# Designing a minibinder against a DUF721 domain-containing protein

The surface covered by the binder is mostly helical, with a strip of nonpolar side chains bordered by charged and polar ones. It belongs to a DUF721 domain-containing protein from Bacteroidales, and the sequence shown may be one domain of that protein.

Target: MKEGKTKQIDELVDQVLRNMGLEQKFKEHEVCMIWPEVVGQMIASRTKSVRVMDGKLFVSFTSAVVRNEIMMVKEGLIRALNEKVGKEVVKEMIIN

The binder has 76 residues and three helices.

Starting design: SKESLKEAATALGDSKSEKEAKDLIKKLPKYIKEVEKEIKKNKGDDKEEKKEKKKQARYLKSTMRFLKELLKEAAQ

Co-folded model of the target and the binder:
């Protein structure tokens, strides 16, 4: 009953999510939840909306300065988001 | 995102998927506790193993929160 049990738990959870067709939706939701951690509180407080759909991250901001700043670093943000969730969920960022 | 949750909640709408989600939510606290116990019990200085177990605990907690949110959306 060693560490193999905890690895089996991950596989069980993955399989249940997969069987319900929710694995992708879960990962998309997870990206939205970690957005404040990746961008920091100042940018998060100026984020109007965050949504992931079909590999596309849609973000909008209440500040043009923040929007322009994020445009300049968007490839790095995509990598940071994907690294934090542990999977390539976001392929493209659409900034409104 | 709320819209993404609503789409996923529609997929959860049958009683079989709802039951699977509820069953997993009931089991997840025990699994999380076991993983956290292993993190605390780890006497070794193996930082990579400890880091992996912390990621596992976070994954299980995120899954439980996601399923709870889905069930809440499906009930509306």
């Amino acid at each position: 009953m060693k560490e193999g049990k905890t690895k089996q738990i991950d596989e069980l959870v993955d399989q249940v999510l997969r069987n319900m067709g929710l694995e992708q939706k879960f990962k998309e939701h997870e990206v939205c939840m970690i957005w404040p951690e990746v961008v920091g509180q100042m940018i998060a407080s100026r984020t109007k909306s965050v949504r992931v759909m079909d590999g596309k991250l849609f973000v909008s901001f209440t500040s043009a300065v923040v929007r322009n700043e994020i445009m300049m670093v968007k490839e790095g943000l995509i990598r940071a988001l994907n690294e934090k969730v542990g999977k390539e969920v976001v392929k493209e960022m659409i900034i409104n | 995102s709320k819209e993404s949750l609503k789409e996923a909640a529609t997929a959860l709408g049958d009683s079989k998927s709802e039951k699977e989600a509820k069953d997993l939510i009931k089991k997840l606290p025990k699994y999380i506790k076991e993983v956290e116990k292993e993190i605390k019990k780890n006497k070794g200085d193996d930082k990579e193993e400890k880091k992996e177990k912390k990621k596992q605990a976070r994954y299980l907690k995120s899954t439980m929160r996601f399923l709870k949110e889905l069930l809440k959306e499906a009930a509306q």

Binder helix 3 runs across target Asp10, Val13 and Phe26. Helix 1 lies against target Lys25 and His29, and helix 2 follows the target from Ile9 to Met20.

All structures and binding effects here are inferred by computation, not observed in experiments. Each round makes one or more replacements in the incumbent, the best design so far, and is judged against it.

## Helix 2 and the target's N-terminal stretch

Round 1 makes Glu34Tyr in helix 2, where the glutamate only grazes target Lys5 and Ile9. Predicted affinity is essentially unchanged, and the starting design stays. The tyrosine rests against target Lys5, Thr6 and Ile9, but covering this partly polar edge apparently adds little.

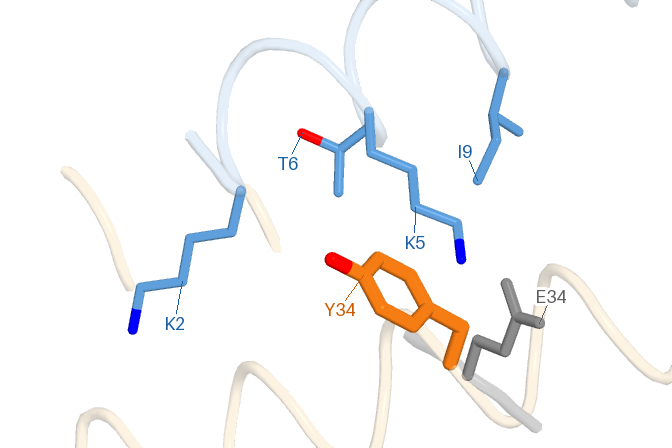
Glu34Tyr near target Lys5, Thr6 and Ile9, with the old side chain gray, the new one orange and target residues blue. Here and below, any dashes link polar atoms that lie close in one sampled model; a bond that most other predictions lack is treated as absent in the text.

Round 2 tries Glu38Met one turn along, where the glutamate brushes target Thr6. The predicted effect is neutral, so the replacement is dropped. Methionine settles against Thr6, while binder Lys41 approaches the like-charged target Lys2 and binder Phe66 leaves target Lys25. These shifts may cancel.

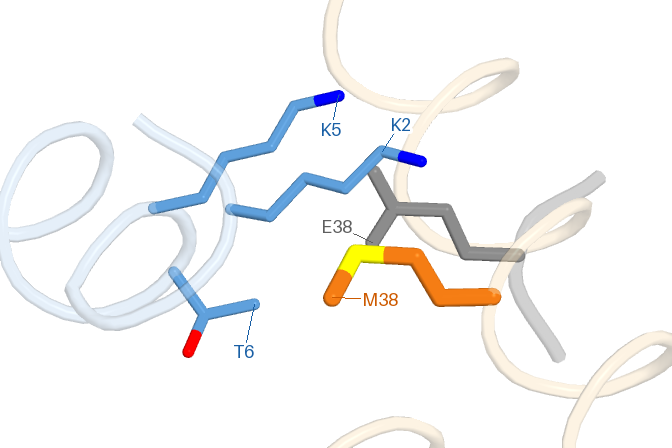
Glu38Met with target Lys2, Lys5 and Thr6.

Round 3 combines Ala21Tyr+Glu38Val, whose original residues just reach target Met20 and Thr6, respectively. The pair is predicted to weaken binding and is discarded. The binder cannot be placed reliably on the target, so contacts offer no explanation.

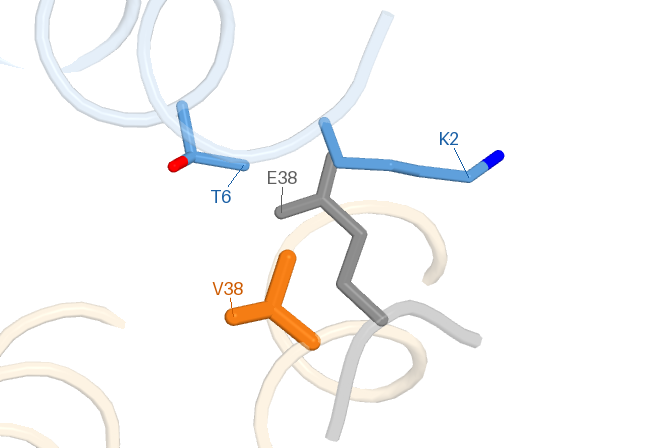
Glu38Val with target Lys2 and Thr6.

Round 4 makes Glu20Met, replacing a glutamate in faint contact with target Met20. Predicted binding holds level, and the incumbent stands. The new methionine meets target Val16 and Met20, but binder Ser17 loses its contact with the latter, suggesting an even trade.

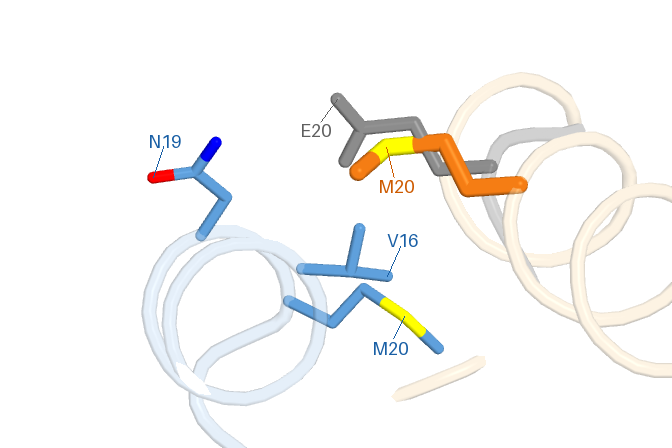
Glu20Met with target Val16, Asn19 and Met20.

## Helices 1 and 3 around target Lys25 to Glu30

Round 5 brings Ser4Ile to helix 1, where the serine scarcely reaches target Lys25 and Glu28. Predicted affinity increases, and this design becomes the incumbent. Isoleucine lies against target Lys25, Glu28 and His29, and binder Lys53 and Ser62 gain hydrogen bonds to target Thr6 and Glu30, respectively. Even charged residues have hydrocarbon stems, which a larger nonpolar side chain probably covers better than serine does.

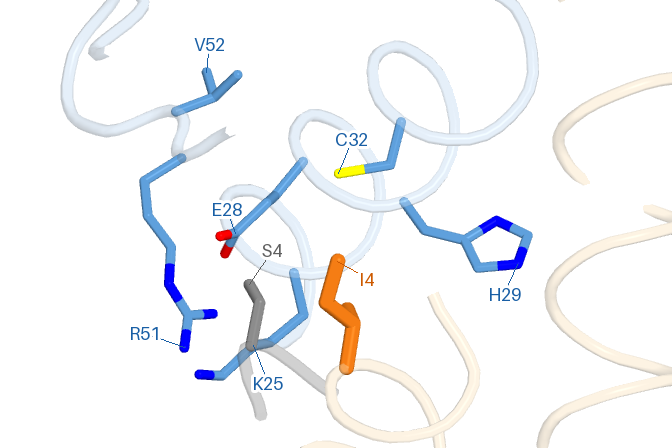
Ser4Ile with target Lys25, Glu28, His29 and Cys32.

Round 6 makes Ser62Arg+Thr63Val in helix 3. The serine touches target Phe26 and hydrogen-bonds to target Glu30, while the threonine sits on target Val13, Leu17 and Phe26. The predicted effect is positive, and both are carried forward. Arginine forms a salt bridge with Glu30 and a hydrogen bond to the backbone of target Val85. Valine keeps the threonine's partners without bringing a hydroxyl into that nonpolar patch. Either could help, and their contributions cannot be separated.

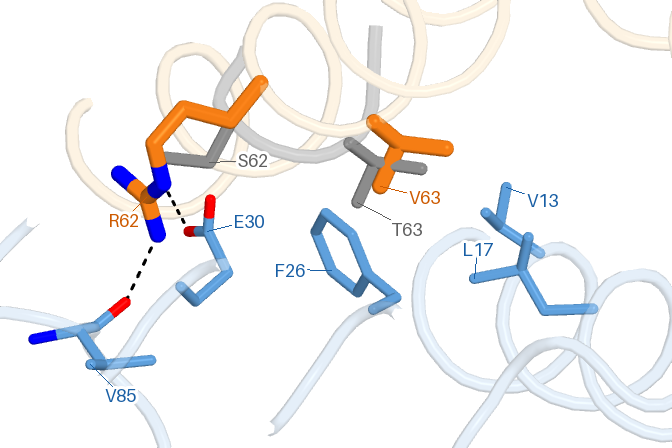
Ser62Arg+Thr63Val with target Val13, Leu17, Phe26, Glu30 and Val85.

## The rim near the target's N-terminus

Round 7 tries Glu49Leu in helix 3. This glutamate has no persistent target partner, although it lies near target Glu3 in the starting design. The replacement is predicted to improve binding and joins the incumbent. Leucine finds no lasting partner either. Elsewhere, binder Arg58 gains a salt bridge and a backbone hydrogen bond with target Glu83, and binder Glu38 hydrogen-bonds to target Thr6, while binder Arg62 loses its bond to target Val85. Removing a negative charge may help indirectly, but local contacts do not explain the gain.

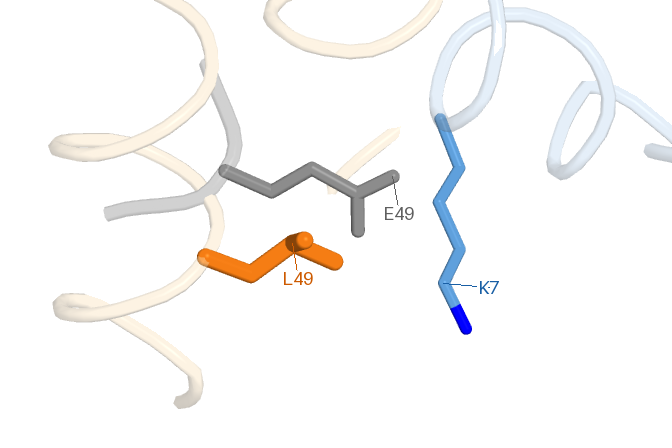
Glu49Leu with target Lys7.

Round 8 makes Glu34Asp, shortening a side chain that now skims target Thr6. Predicted affinity stays about the same, and glutamate is retained. Aspartate skims Thr6 too, consistent with a peripheral position. Binder Tyr31 and Tyr59 part from target Leu12 and Val85, respectively, at no evident cost.

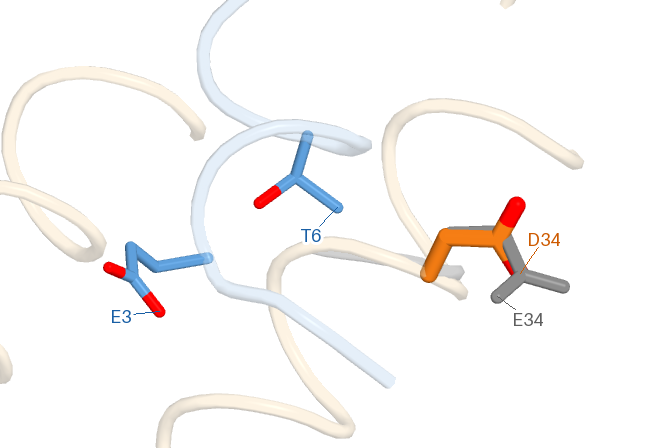
Glu34Asp with target Glu3 and Thr6.

## The patches at target His29 and Asp10

Round 9 combines Ile4Thr+Gln56Asn. In the incumbent, the isoleucine contacts target Lys25, Glu28, His29 and Cys32, and the glutamine in helix 3 hydrogen-bonds to target Asp10 and the backbone of target Thr6. Predicted affinity decreases, so neither is kept. Threonine retains only Lys25 and His29, while asparagine still bonds to Thr6 but merely touches Asp10. Shorter reach at either site could account for the loss.

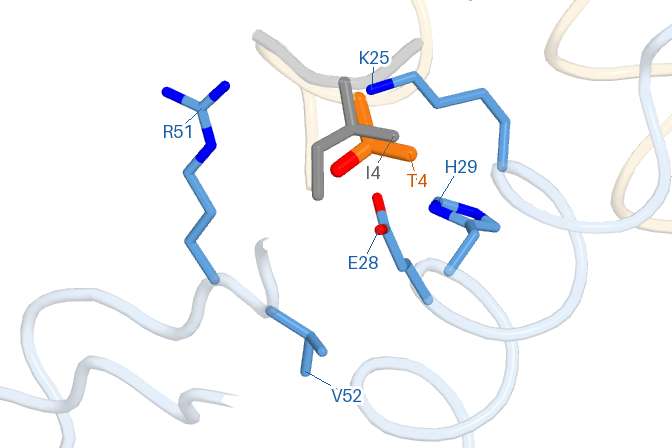
Ile4Thr with target Lys25, Glu28 and His29, the old binder superimposed on the new pose.

Round 10 makes Leu5Thr+Gln56Asp, replacing a helix 1 leucine that rests on target His29 and the glutamine that links target Thr6 and Asp10. The predicted effect is strongly negative, and the pair is rejected. Threonine hardly reaches His29. Aspartate bonds to Thr6 but puts its negative charge beside that of Asp10. Repulsion is a plausible cause, although the lost leucine packing may share the blame.

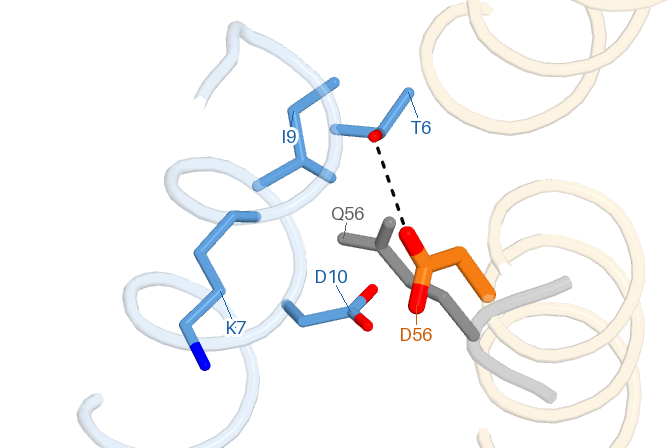
Gln56Asp with target Thr6, Lys7, Ile9 and Asp10.

Round 11 tries Leu60Lys in helix 3, where the leucine lies on target Ile9 and Val13. This is predicted to impair binding, and leucine stays. Lysine leaves both partners for a salt bridge with target Asp10, and binder Tyr31 loses contact with target Leu12 and Val13. The ion pair probably cannot repay the loss of nonpolar packing.

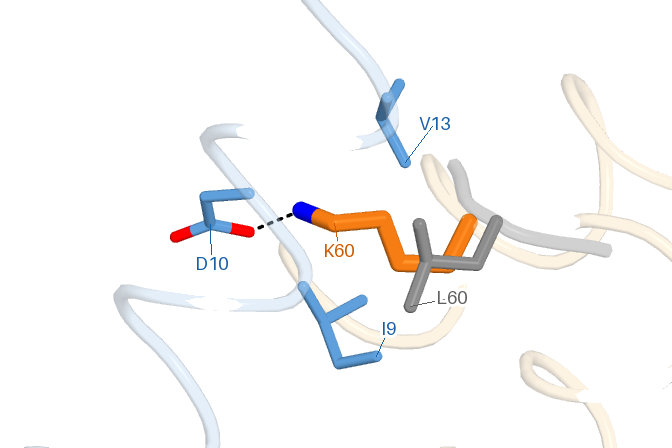
Leu60Lys with target Ile9, Asp10 and Val13.

## The helix 2 flank

Round 12 combines Glu34Lys+Glu38Leu. Binder Glu34 grazes target Thr6, while binder Glu38 lies against it and forms a hydrogen bond. Predicted affinity decreases, leaving the incumbent in place. Lysine has no stable partner, leucine touches Thr6 without bonding, and binder Leu60 slips off target Val13. These losses may matter, but neither replacement is isolated as the cause.

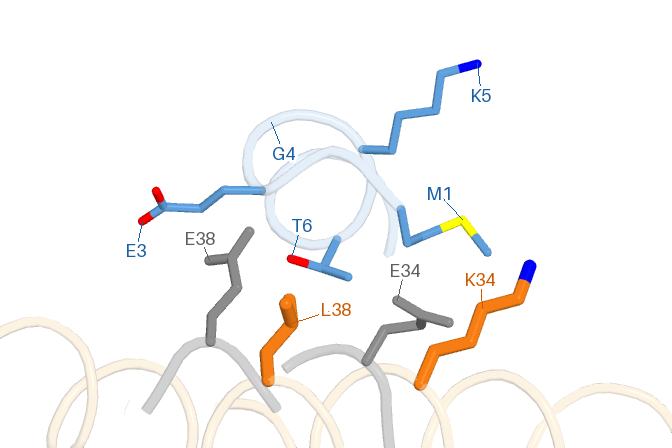
Glu34Lys+Glu38Leu with target Glu3, Lys5 and Thr6.

Round 13 makes Glu20Tyr, at a glutamate that now rests against target Met20. No appreciable change in binding is predicted, and the replacement is set aside. Tyrosine meets the same methionine, so its ring seems to find nothing further to use.

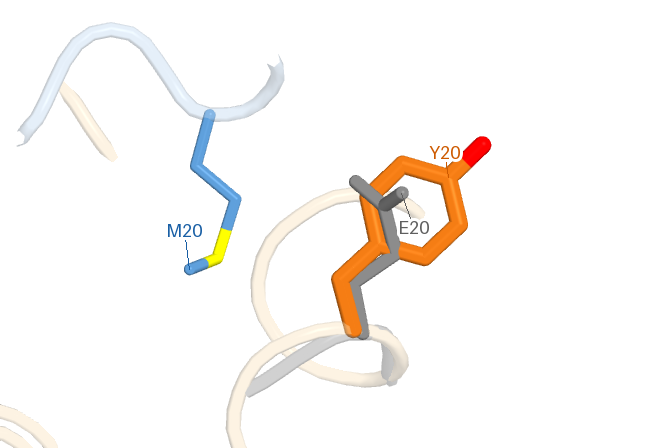
Glu20Tyr with target Met20.

Round 14 tries Tyr31Met, where the tyrosine spans target Ile9, Leu12 and Val13. The predicted effect is neutral, and tyrosine remains. Methionine contacts only Ile9, which suggests that the ring's wider coverage is dispensable.

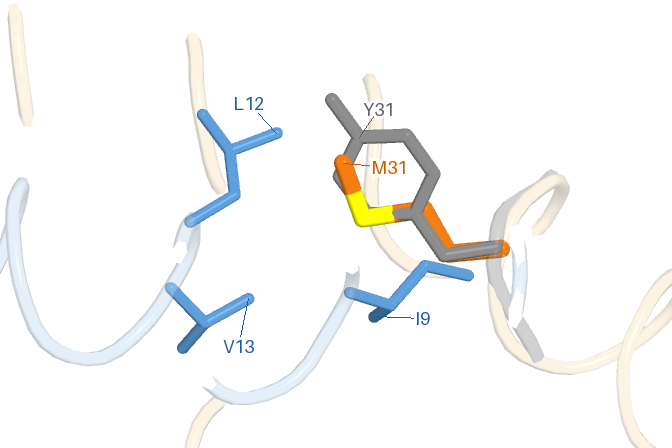
Tyr31Met with target Ile9, Leu12 and Val13.

## Helix 3 and its neighbours

Round 15 makes Phe66Tyr, adding a hydroxyl to a ring that sits against target Phe26 and His29. The replacement is predicted to weaken binding and is not adopted. Tyrosine keeps both partners, but binder Ile4 and Leu5 lose target His29, and binder Glu7 loses its salt bridge to target Lys25. The hydroxyl may disturb the seating of helix 1, despite that helix's new contacts with target Leu22 and Arg51.

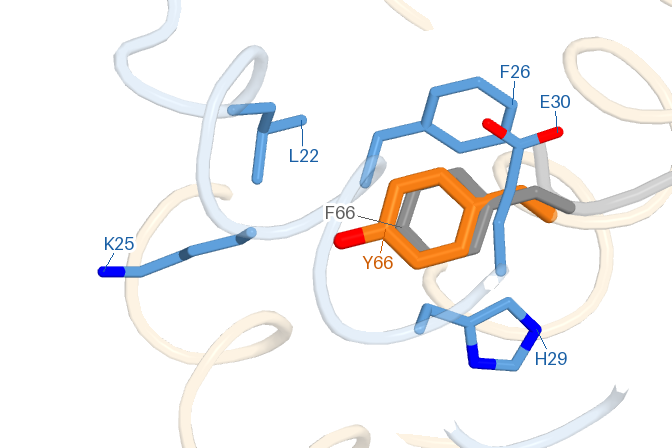
Phe66Tyr with target Lys25, Phe26 and His29.

Round 16 combines Leu24Asn+Arg58Lys. The leucine, in helix 2, covers target Val13 and Val16. The arginine, in helix 3, forms a salt bridge with target Glu83, bonds to its backbone and touches target Lys84. Predicted affinity decreases sharply, and both replacements are discarded. Asparagine keeps only Val16, and lysine holds no lasting contact despite its positive charge. A polar amide on nonpolar surface, the loss of arginine's guanidinium group, or both could be responsible.

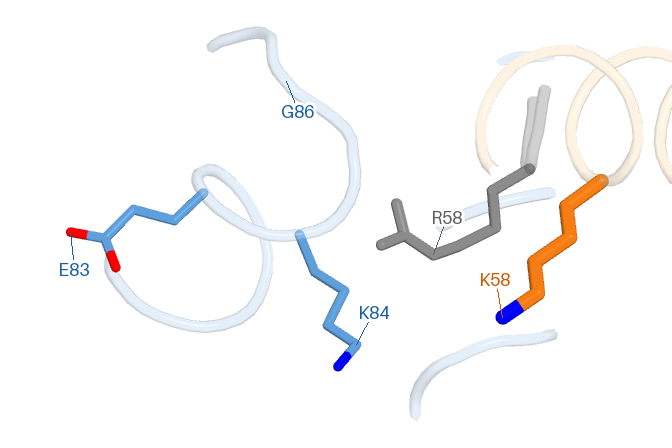
Arg58Lys with target Glu83, Lys84 and Gly86.

## Helix 2 opposite target Thr6 and Met20

Round 17 tries Glu38Lys, reversing the charge of the residue that touches and hydrogen-bonds to target Thr6. Predicted binding is much the same, so the incumbent stays. Lysine still touches Thr6 and bonds to the backbone of target Lys2, perhaps exchanging one hydrogen bond for a comparable one.

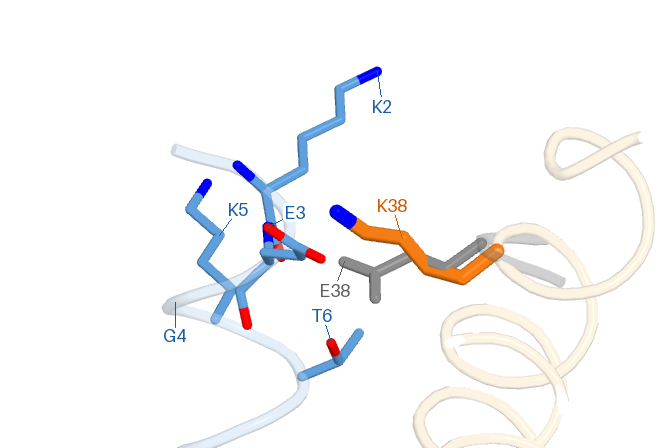
Glu38Lys with target Lys2, Glu3 and Thr6.

Round 18 makes Ala21Tyr+Glu38Lys, replacing that same glutamate and an alanine that just reaches target Met20. The predicted effect is negative, and the pair is dropped. Tyrosine presses against Met20, while lysine now lacks a consistent partner. Since Glu38Lys alone is neutral, the tyrosine is implicated, at least in this combination. Its bulk may shift helix 2, which would also fit round 3.

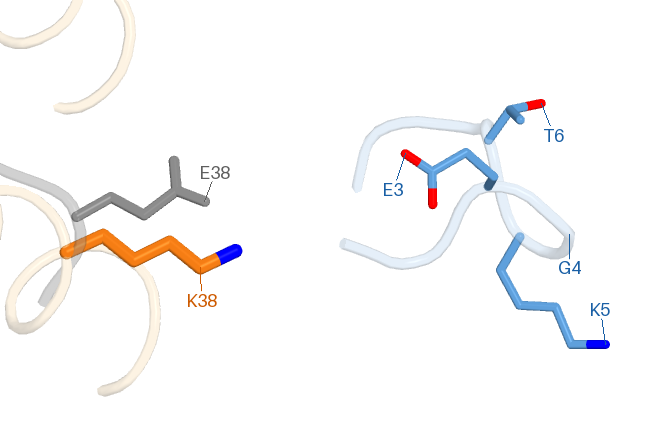
Glu38Lys with target Glu3, Gly4, Lys5 and Thr6.

## The whole interface

The best design overall is the incumbent from round 7, carrying Ser4Ile+Glu49Leu+Ser62Arg+Thr63Val. It is predicted to bind far better than the starting design, and its interface is modelled with confidence.

Final design: SKEILKEAATALGDSKSEKEAKDLIKKLPKYIKEVEKEIKKNKGDDKELKKEKKKQARYLKRVMRFLKELLKEAAQ

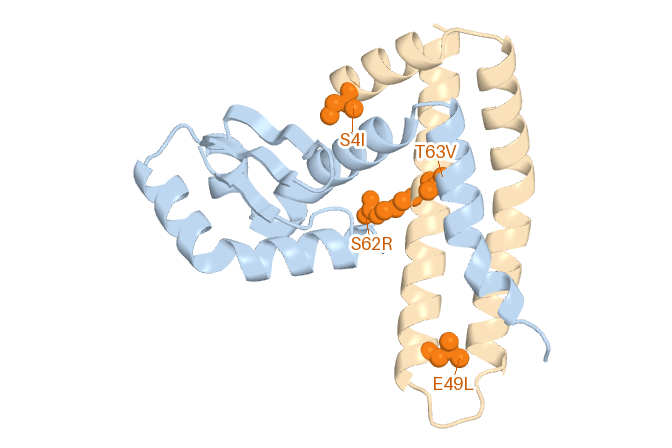
The final complex, with the target pale blue, the binder pale orange and side chains that differ from the start as orange spheres.

The predictions favor a binder whose helix 3 presents a nonpolar face, with Leu60, Val63 and Phe66 covering target Ile9, Val13, Leu17 and Phe26. Helix 1 does best with a sizeable nonpolar residue at position 4, reaching across target Lys25, Glu28 and His29. Binder Leu5 and Leu24 extend this packing, although they, like Val63, are tested only in pairs.

Around that face, the models favor long polar side chains: binder Gln56 for target Thr6 and Asp10, binder Arg58 for target Glu83, and binder Arg62 for target Glu30. This evidence also comes from paired replacements. Leucine is preferred to glutamate at binder position 49 even without a direct contact, whereas the single replacements at positions 20, 31, 34 and 38 make little difference.

The predictions argue against lysine at binder position 60 and tyrosine at 66, and probably against bulk at 21. They also caution against shortening the side chains at 4, 56 and 58, making 5 or 24 polar, or placing an acid beside target Asp10.